# Interface mutations in a minibinder designed against a DUF6892 protein

Target, a bacterial DUF6892 domain-containing protein: MDKPTQFQDFNFKLAVIQVLMYEQELLQPAFSLRAFAKTYQGRRIDIEKDGYDIIPEVRDYFLALEIPAALLTQVEEIYQDGGDDIYHHLYPFWDGEDETFTITSTADLALLPNLRKMTLFYDDREEMIAQFQAQGIETDYC

Starting minibinder, 92 residues: MTPEERRERKRANRELNRRRRAAYRPLARSGGYDLLSPEQRAALEAARDRVDAFRADPTVPPPRFDEEQLEAWLAGDPALARAYEEGRRAER

Predicted structure:
């Protein structure tokens, strides 16, 4: 019986969901902001007005999303890209030019036994590369 | 789809978002979206539908970003143009 997994770094979780849901298509169904906004009952989500920041209801969806541990073993490489699907479901008009989705902790490596390579969004202090490399992960900035 | 094709599509996605943000964010910041006609709102929705189709289907090419649409709306609507300029000043 698989136990629920808990990510400590939300942005790390997003990078993992990008691989599993949008690239490998193993985590289904794939989230669509347009479909979600059409059926969401809590408030009117207006993508045209709300898309200039993270949409809180979408953030909550991904925070709550459970990822089966068996699927986590399928993540062997993470390549963060400002054009990745997941970021535009959360933040429709994000331009890729800030640290909104930068990973800042290595703790979630414990959840990913087969991860061997990461390409990361830049962090200003440039400390994440060394920290991931110290844990045996081939790591570069994108 | 090859890794190179995937990266190219991601670059196109990022550029579409960048252009949309740069062109229209001032209007959103000023509340100017409430000044748009139903037809103008529908045009923005249709443009986003085309981007969503591109994102969902590797066989769909990236849509072109309409550089002239907003300029034409602003030229024809002084209240919209004032809201737009107010939003631009707020970004500075």
């Amino acid at each position: 019986m698989d136990k629920p997994t808990q990510f400590q770094d939300f942005n790390f979780k997003l990078a993992v969901i990008q691989v599993l849901m949008y690239e490998q298509e193993l985590l289904q169904p794939a989230f669509s902001l347009r479909a979600f906004a059409k059926t969401y009952q809590g408030r009117r989500i207006d993508i045209e007005k709300d898309g200039y920041d993270i949409i809180p209801e979408v953030r909550d969806y991904f925070l709550a999303l459970e990822i089966p541990a068996a699927l986590l073993t399928q993540v062997e490489e993470i390549y963060q890209d400002g054009g990745d699907d997941i970021y535009h479901h959360l933040y429709p008009f994000w331009d890729g030019e800030d640290e909104t989705f930068t990973i800042t902790s290595t703790a979630d490596l414990a959840l990913l036994p087969n991860l061997r390579k990461m390409t990361l969004f830049y962090d200003d202090r440039e400390e994440m590369i060394a920290q991931f490399q110290a844990q045996g992960i081939e790591t570069d900035y994108c | 789809m090859t890794p190179e094709e995937r990266r190219e599509r991601k670059r196109a996605n990022r550029e579409l978002n960048r252009r949309r943000r740069a062109a229209y964010r001032p209007l959103a910041r000023s509340g100017g979206y409430d000044l748009l006609s139903p037809e103008q709102r529908a045009a923005l929705e249709a443009a986003r539908d085309r981007v969503d189709a591109f994102r969902a289907d590797p066989t769909v090419p990236p849509p072109r970003f309409d550089e002239e649409q907003l300029e034409a709306w602003l030229a024809g609507d002084p209240a919209l143009a004032r809201a737009y300029e107010e939003g631009r000043r707020a970004e500075r």

The site on the target combined acidic residues (E23, D46, E48, D81, D84, D95), ring-bearing residues (Y52, H88, F93), the loop glycines G82 and G83, and the basic R34, R44 and K49. The binder faced it with helix 1, helix 2 and the loop between them. Each variant was built on the best design so far, termed the template, and compared with it. All structures and binding changes were computed, and none was checked by measurement.

## 1. R29→E

For the binder in complex with the target, R29→E was predicted to be affinity-neutral. Neither side chain at this helix 1 position made a lasting target contact, which probably explained why reversing the charge was tolerated. The starting design remained the template.

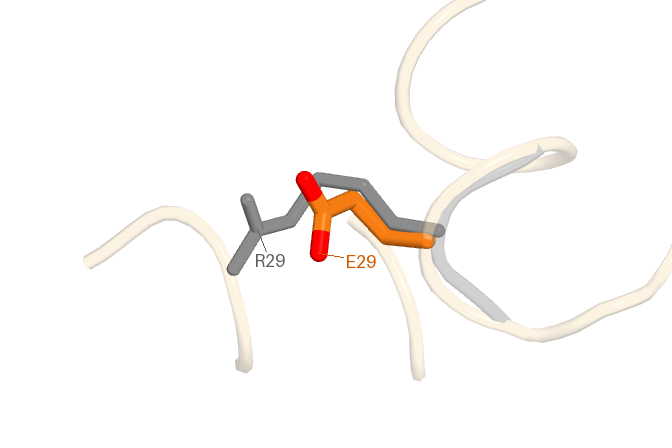
R29→E, with no target residue close enough to draw; close-ups show the old side chain in gray, the new in orange and target residues in blue. Dashes in these pictures mark polar contacts in a single prediction; the text goes by what most predictions agree on, which may be fewer bonds.

## 2. R14→A and Y24→K

Versus the template, R14→A with Y24→K was predicted to bind far worse. In helix 1, R14 had formed a salt bridge with target D81 and packed against G82, while Y24 had only grazed target Y52. The variant could not be placed reliably on the target, so its contacts were unknown. Alanine cannot supply a salt bridge, but either mutation could have been responsible.

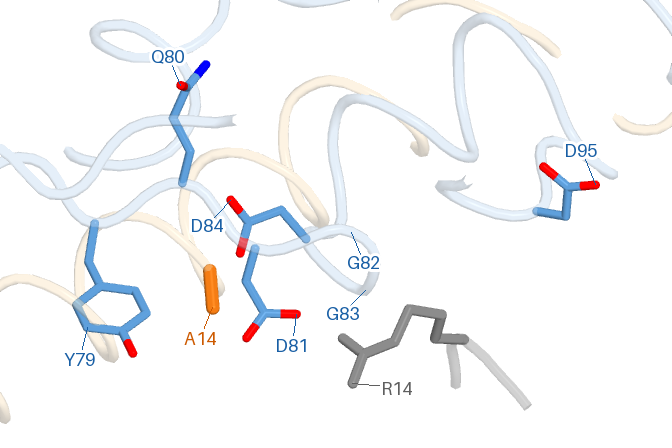
R14→A overlaid on the template's pose, near target D81, G82 and G83.

## 3. N17→M

The binder was modified by N17→M, and its predicted affinity held steady. This helix 1 position exchanged a hydrogen bond to target H88 for packing against target F93. Nonpolar contact with the ring may have offset the lost polar interaction. The template was retained.

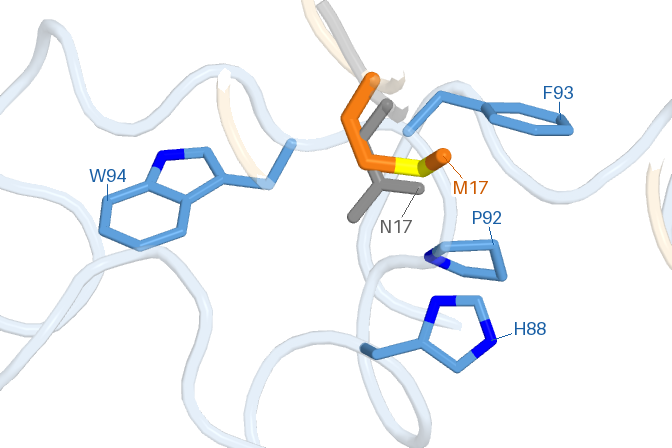
N17→M beside target H88, P92, F93 and W94.

## 4. R21→E and Y24→R

With R21→E and Y24→R, the modelled association deteriorated sharply. Binder R21 had packed against target Y52, F93 and D95 and formed a salt bridge with D95. Glutamate kept the aromatic contacts but set a negative charge beside D95. The new R24 paired with target E48, yet the variant still fared badly. This comparison alone could not apportion the loss between the mutations.

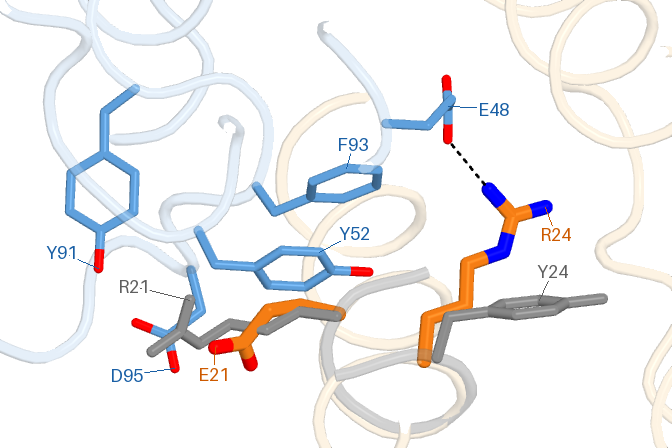
R21→E and Y24→R with target E48, Y52, F93 and D95.

## 5. R25→H

In the complex, R25→H was computed to be an affinity-neutral change. Histidine in helix 1 lay against target Y52 as arginine had, suggesting that either could provide this packing. Binder R21 lost its contact with target F93 at no evident cost. The mutation was not adopted.

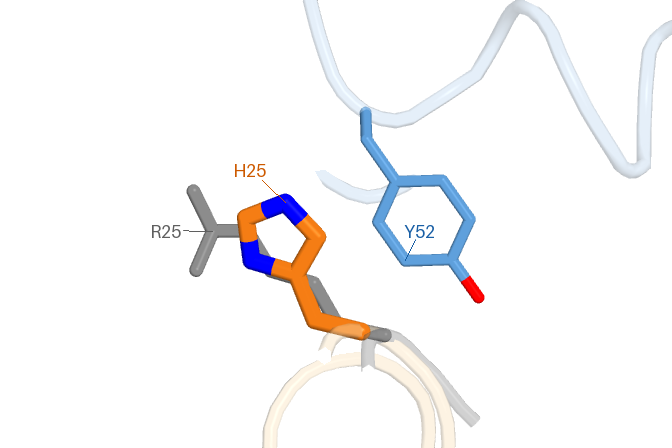
R25→H next to target Y52.

## 6. K10→V and R48→Q

Relative to the template, K10→V with R48→Q was predicted to bind worse. K10 in helix 1 had formed salt bridges with target E23 and D84, whereas valine only brushed D81 and G83. R48 in helix 2 had packed against target I47 and paired with E48, whereas glutamine made glancing contacts. Binder R14 gained a hydrogen bond to the target D95 backbone. Removing positive charges from acidic partners plausibly caused the decline, although the individual contributions were unresolved.

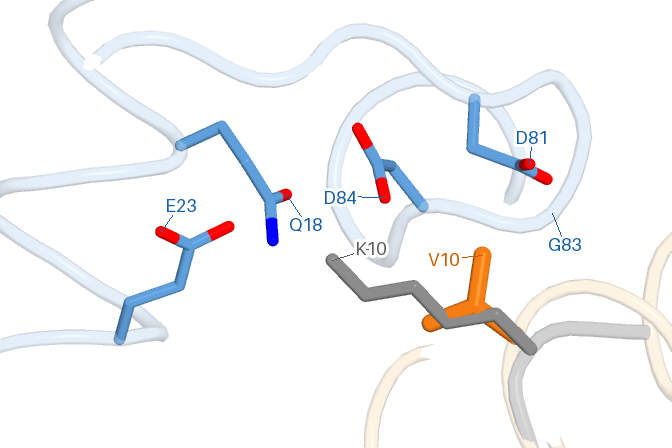
K10→V near target E23, D81, G83 and D84.

## 7. Y24→H and Y33→R

The binder received Y24→H and Y33→R, and its predicted affinity fell steeply. Y33, in the binder loop, had packed against target E48 and K49 and hydrogen-bonded to Y52. No dependable binding pose emerged for the variant. Every replacement of binder Y24 had now accompanied a large loss, but always alongside another mutation, and its faint contact with target Y52 did not explain the pattern.

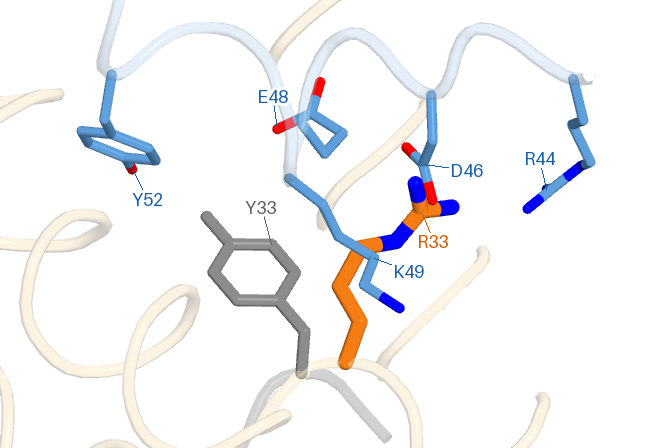
Y33→R overlaid on the template's pose, near target E48, K49 and Y52.

## 8. Y33→M and D52→E

With Y33→M and D52→E, the modelled association improved. Binder M33 packed against target K49 and Y52, giving up the tyrosine's hydrogen bond and its contact with E48. In helix 2, E52 preserved the salt bridge to target R34. Binder N17 gained a hydrogen bond to the target W94 backbone, while R21 stopped packing against D95. A flexible nonpolar side chain and a longer acid might each have fitted better, but neither was tested alone. Both mutations entered the template.

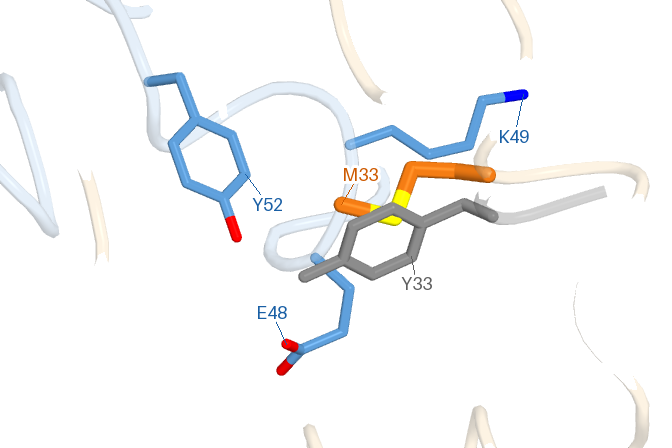
Y33→M with target E48, K49 and Y52.

## 9. R25→M and E45→D

For the complex, R25→M with E45→D was predicted to be affinity-neutral. Methionine still packed against target Y52 but lost the hydrogen bond to its backbone and the salt bridge to D53 that R25 made in this template. In helix 2, E45 had packed against target E48, whereas D45 merely placed a like charge nearby. Gains elsewhere, including a salt bridge from binder K10 to target E23, may have compensated. The template stood.

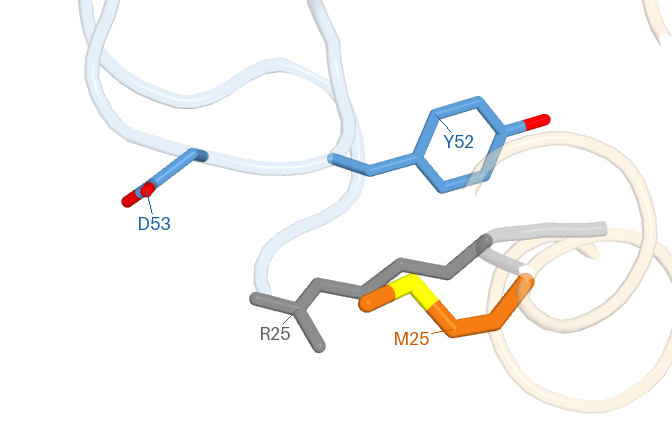
R25→M beside target Y52 and D53.

## 10. N17→K and R20→L

Against the template, N17→K with R20→L was expected to bind far worse. Binder N17 had hydrogen-bonded to target H88 and the backbone of P92 and W94. R20 had paired with target E48 and hydrogen-bonded to Y52, and both residues had packed against F93. Lysine made only marginal contact, and leucine made no persistent contact. Dismantling this polar network in the middle of helix 1 probably outweighed the new contacts formed elsewhere, though neither mutation could be singled out.

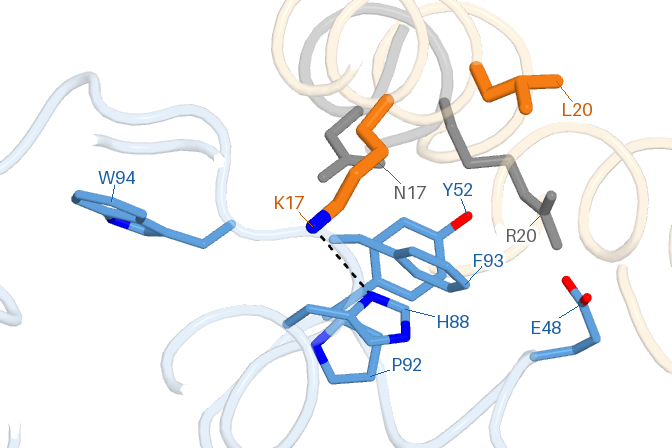
N17→K and R20→L with target E48, Y52, H88, P92, F93 and W94.

## 11. D49→V

D49→V was introduced into helix 2, and predicted affinity stayed level. The salt bridge to target R34 gave way to a slight touch. Binder E52 also paired with R34, which may have made D49 dispensable. The mutation was not carried forward.

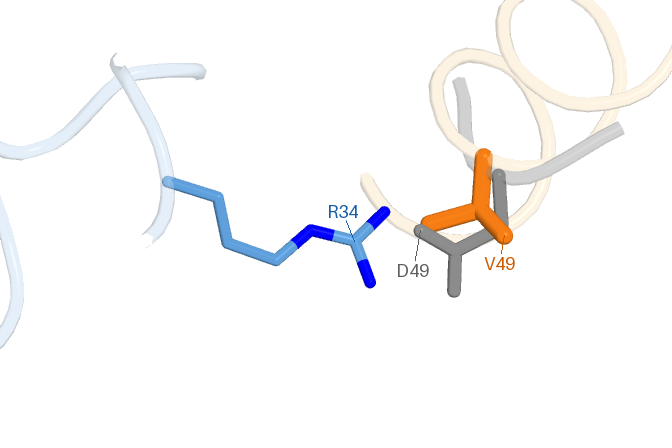
D49→V near target R34.

## 12. N13→F

With N13→F, the computed association strengthened. In the template, N13 of helix 1 had hydrogen-bonded to target H88, whereas phenylalanine packed against both H88 and G83. Glycine leaves its backbone exposed, so a flat ring probably suited the surface beside the histidine. Binder R55 also shifted from packing against H88 to hydrogen-bonding with the G83 backbone. This variant became the template.

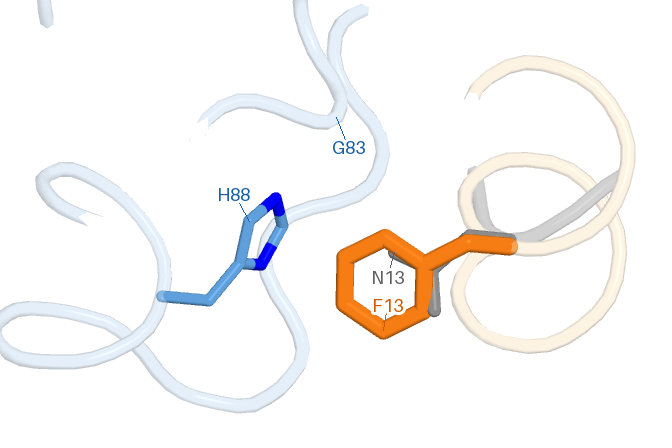
N13→F with target G83 and H88.

## 13. M33→W and D34→Q

In the complex, M33→W with D34→Q was modelled as an affinity-neutral change to the binder loop. Tryptophan packed against target E48 and K49 in place of K49 and Y52, and glutamine lost the salt bridge to K49. Binder R20 and R21 gained packing against target Y52, and R29 paired with D53, possibly balancing the losses. Neither mutation was kept.

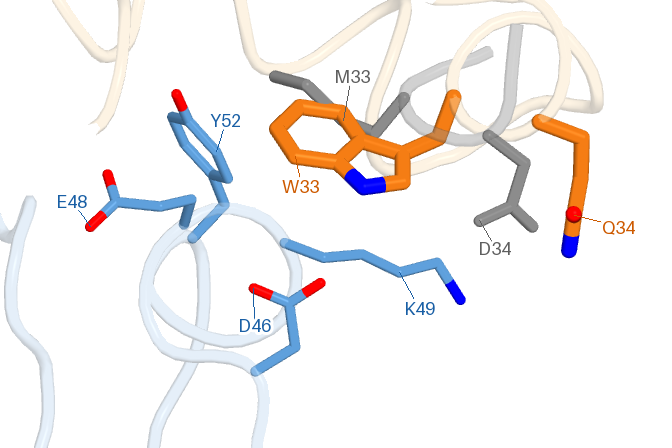
M33→W and D34→Q near target E48, K49 and Y52.

## 14. R21→E and R41→N

Versus the template, R21→E with R41→N was predicted to bind about equally well. Binder E21 retained packing against target F93 but lost the hydrogen bond to Y91 and faced D95 with a like charge. In helix 2, N41 gave up both a salt bridge to target D46 and an unfavorable proximity to R44. Binder R14 switched partners from target D81 to E97. The tolerance of E21 here cast suspicion on Y24→R in variant 4, although the templates differed. The template was unchanged.

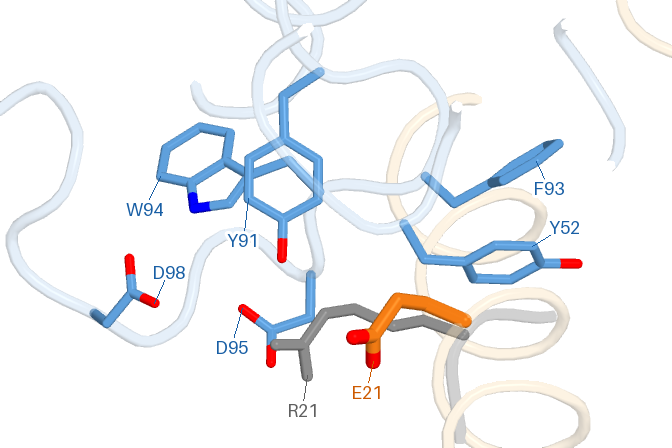
R21→E among target Y52, Y91, F93 and D95.

## 15. R21→E and R55→S

The binder was altered by R21→E and R55→S, and its predicted affinity held. E21 again lay near target D95, but hydrogen-bonded to Y91 and packed against Y91 and F93. Serine in helix 2 lost the hydrogen bond to the target G83 backbone, and binder R14 again released D81. These interactions and the R21 salt bridge therefore appeared nonessential in this template, which was retained.

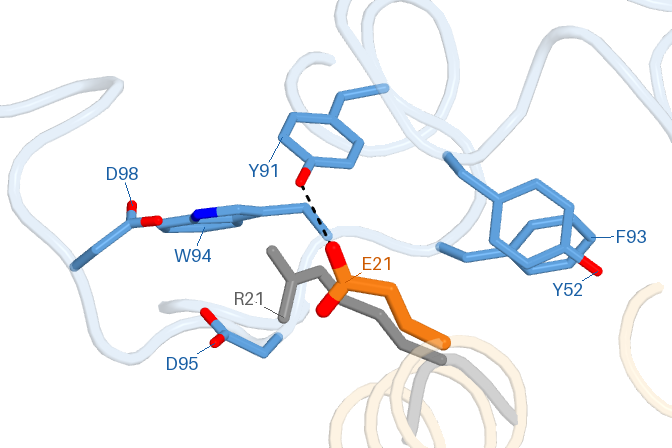
R21→E with target Y91, F93, W94 and D95.

## 16. R18→H

With R18→H, the modelled association seemed to hold. Histidine in helix 1 preserved the packing against target D95 and added a hydrogen bond to it. The extra bond brought no clear benefit, perhaps because water competes well for such polar groups. R18 was kept.

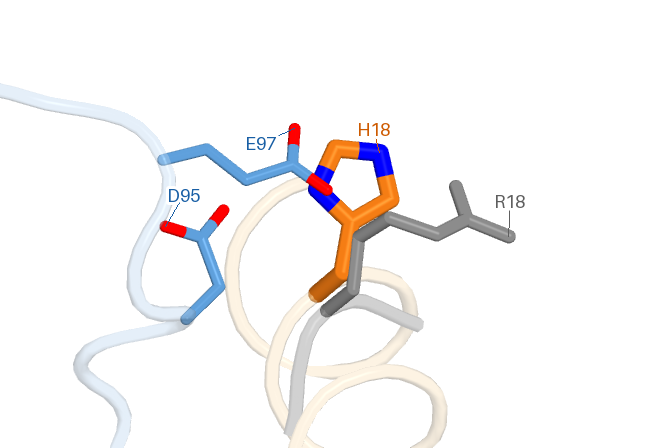
R18→H near target D95 and E97.

## 17. F13→R

For the complex, F13→R was predicted to be affinity-reducing. Arginine packed against target G83 and hydrogen-bonded to its backbone but did not pack against H88. Binder E52 also lost its salt bridge to target R34, and R55 its hydrogen bond to G83. As with asparagine, hydrogen bonding at this position seemed a poor substitute for aromatic packing. F13 was retained.

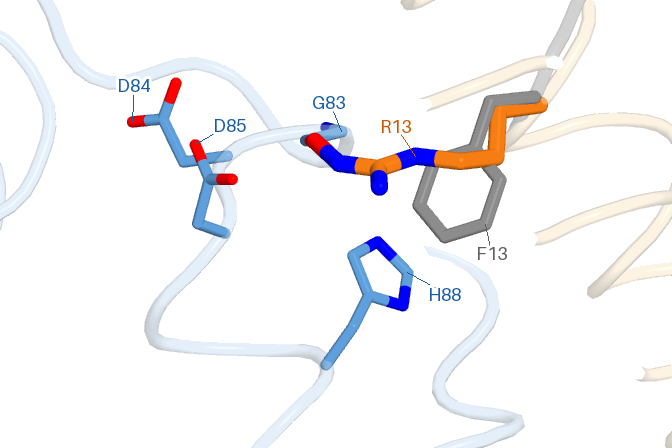
F13→R beside target G83, D84, D85 and H88.

## Final design and preferences of the site

The best design was variant 12, which carried N13→F, Y33→M and D52→E. It had a confidently modelled interface and was predicted to bind far better than the starting design.

Final sequence: MTPEERRERKRAFRELNRRRRAAYRPLARSGGMDLLSPEQRAALEAARDRVEAFRADPTVPPPRFDEEQLEAWLAGDPALARAYEEGRRAER

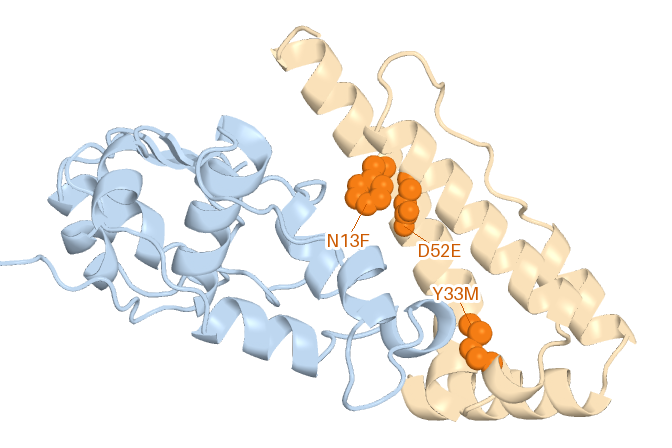
The final complex, with the target in pale blue, the binder in pale orange and side chains differing from the start as orange spheres.

The predictions favored an aromatic ring at binder position 13, lying against target G83 and H88, and this was the only gain traced to a single mutation. They also favored methionine at 33, against target K49 and Y52, together with glutamate at 52, facing target R34. The supporting interface used basic residues at binder positions 10, 14, 20 and 48 to meet target D84, D81 and E48, and a hydrogen-bonding asparagine at 17, where methionine had been tolerated in the starting design. Binder positions 18, 21, 25, 29, 34, 41, 45, 49 and 55 accepted the substitutions tried in at least one setting, so a salt bridge alone did not mark a residue as essential.

The predictions argued against arginine at binder position 13 and against jointly removing the polar contacts of N17 and R20 or the charges of K10 and R48. They also favored leaving R14 and Y24 in place and avoiding arginine at 33, although that evidence came entirely from paired mutations.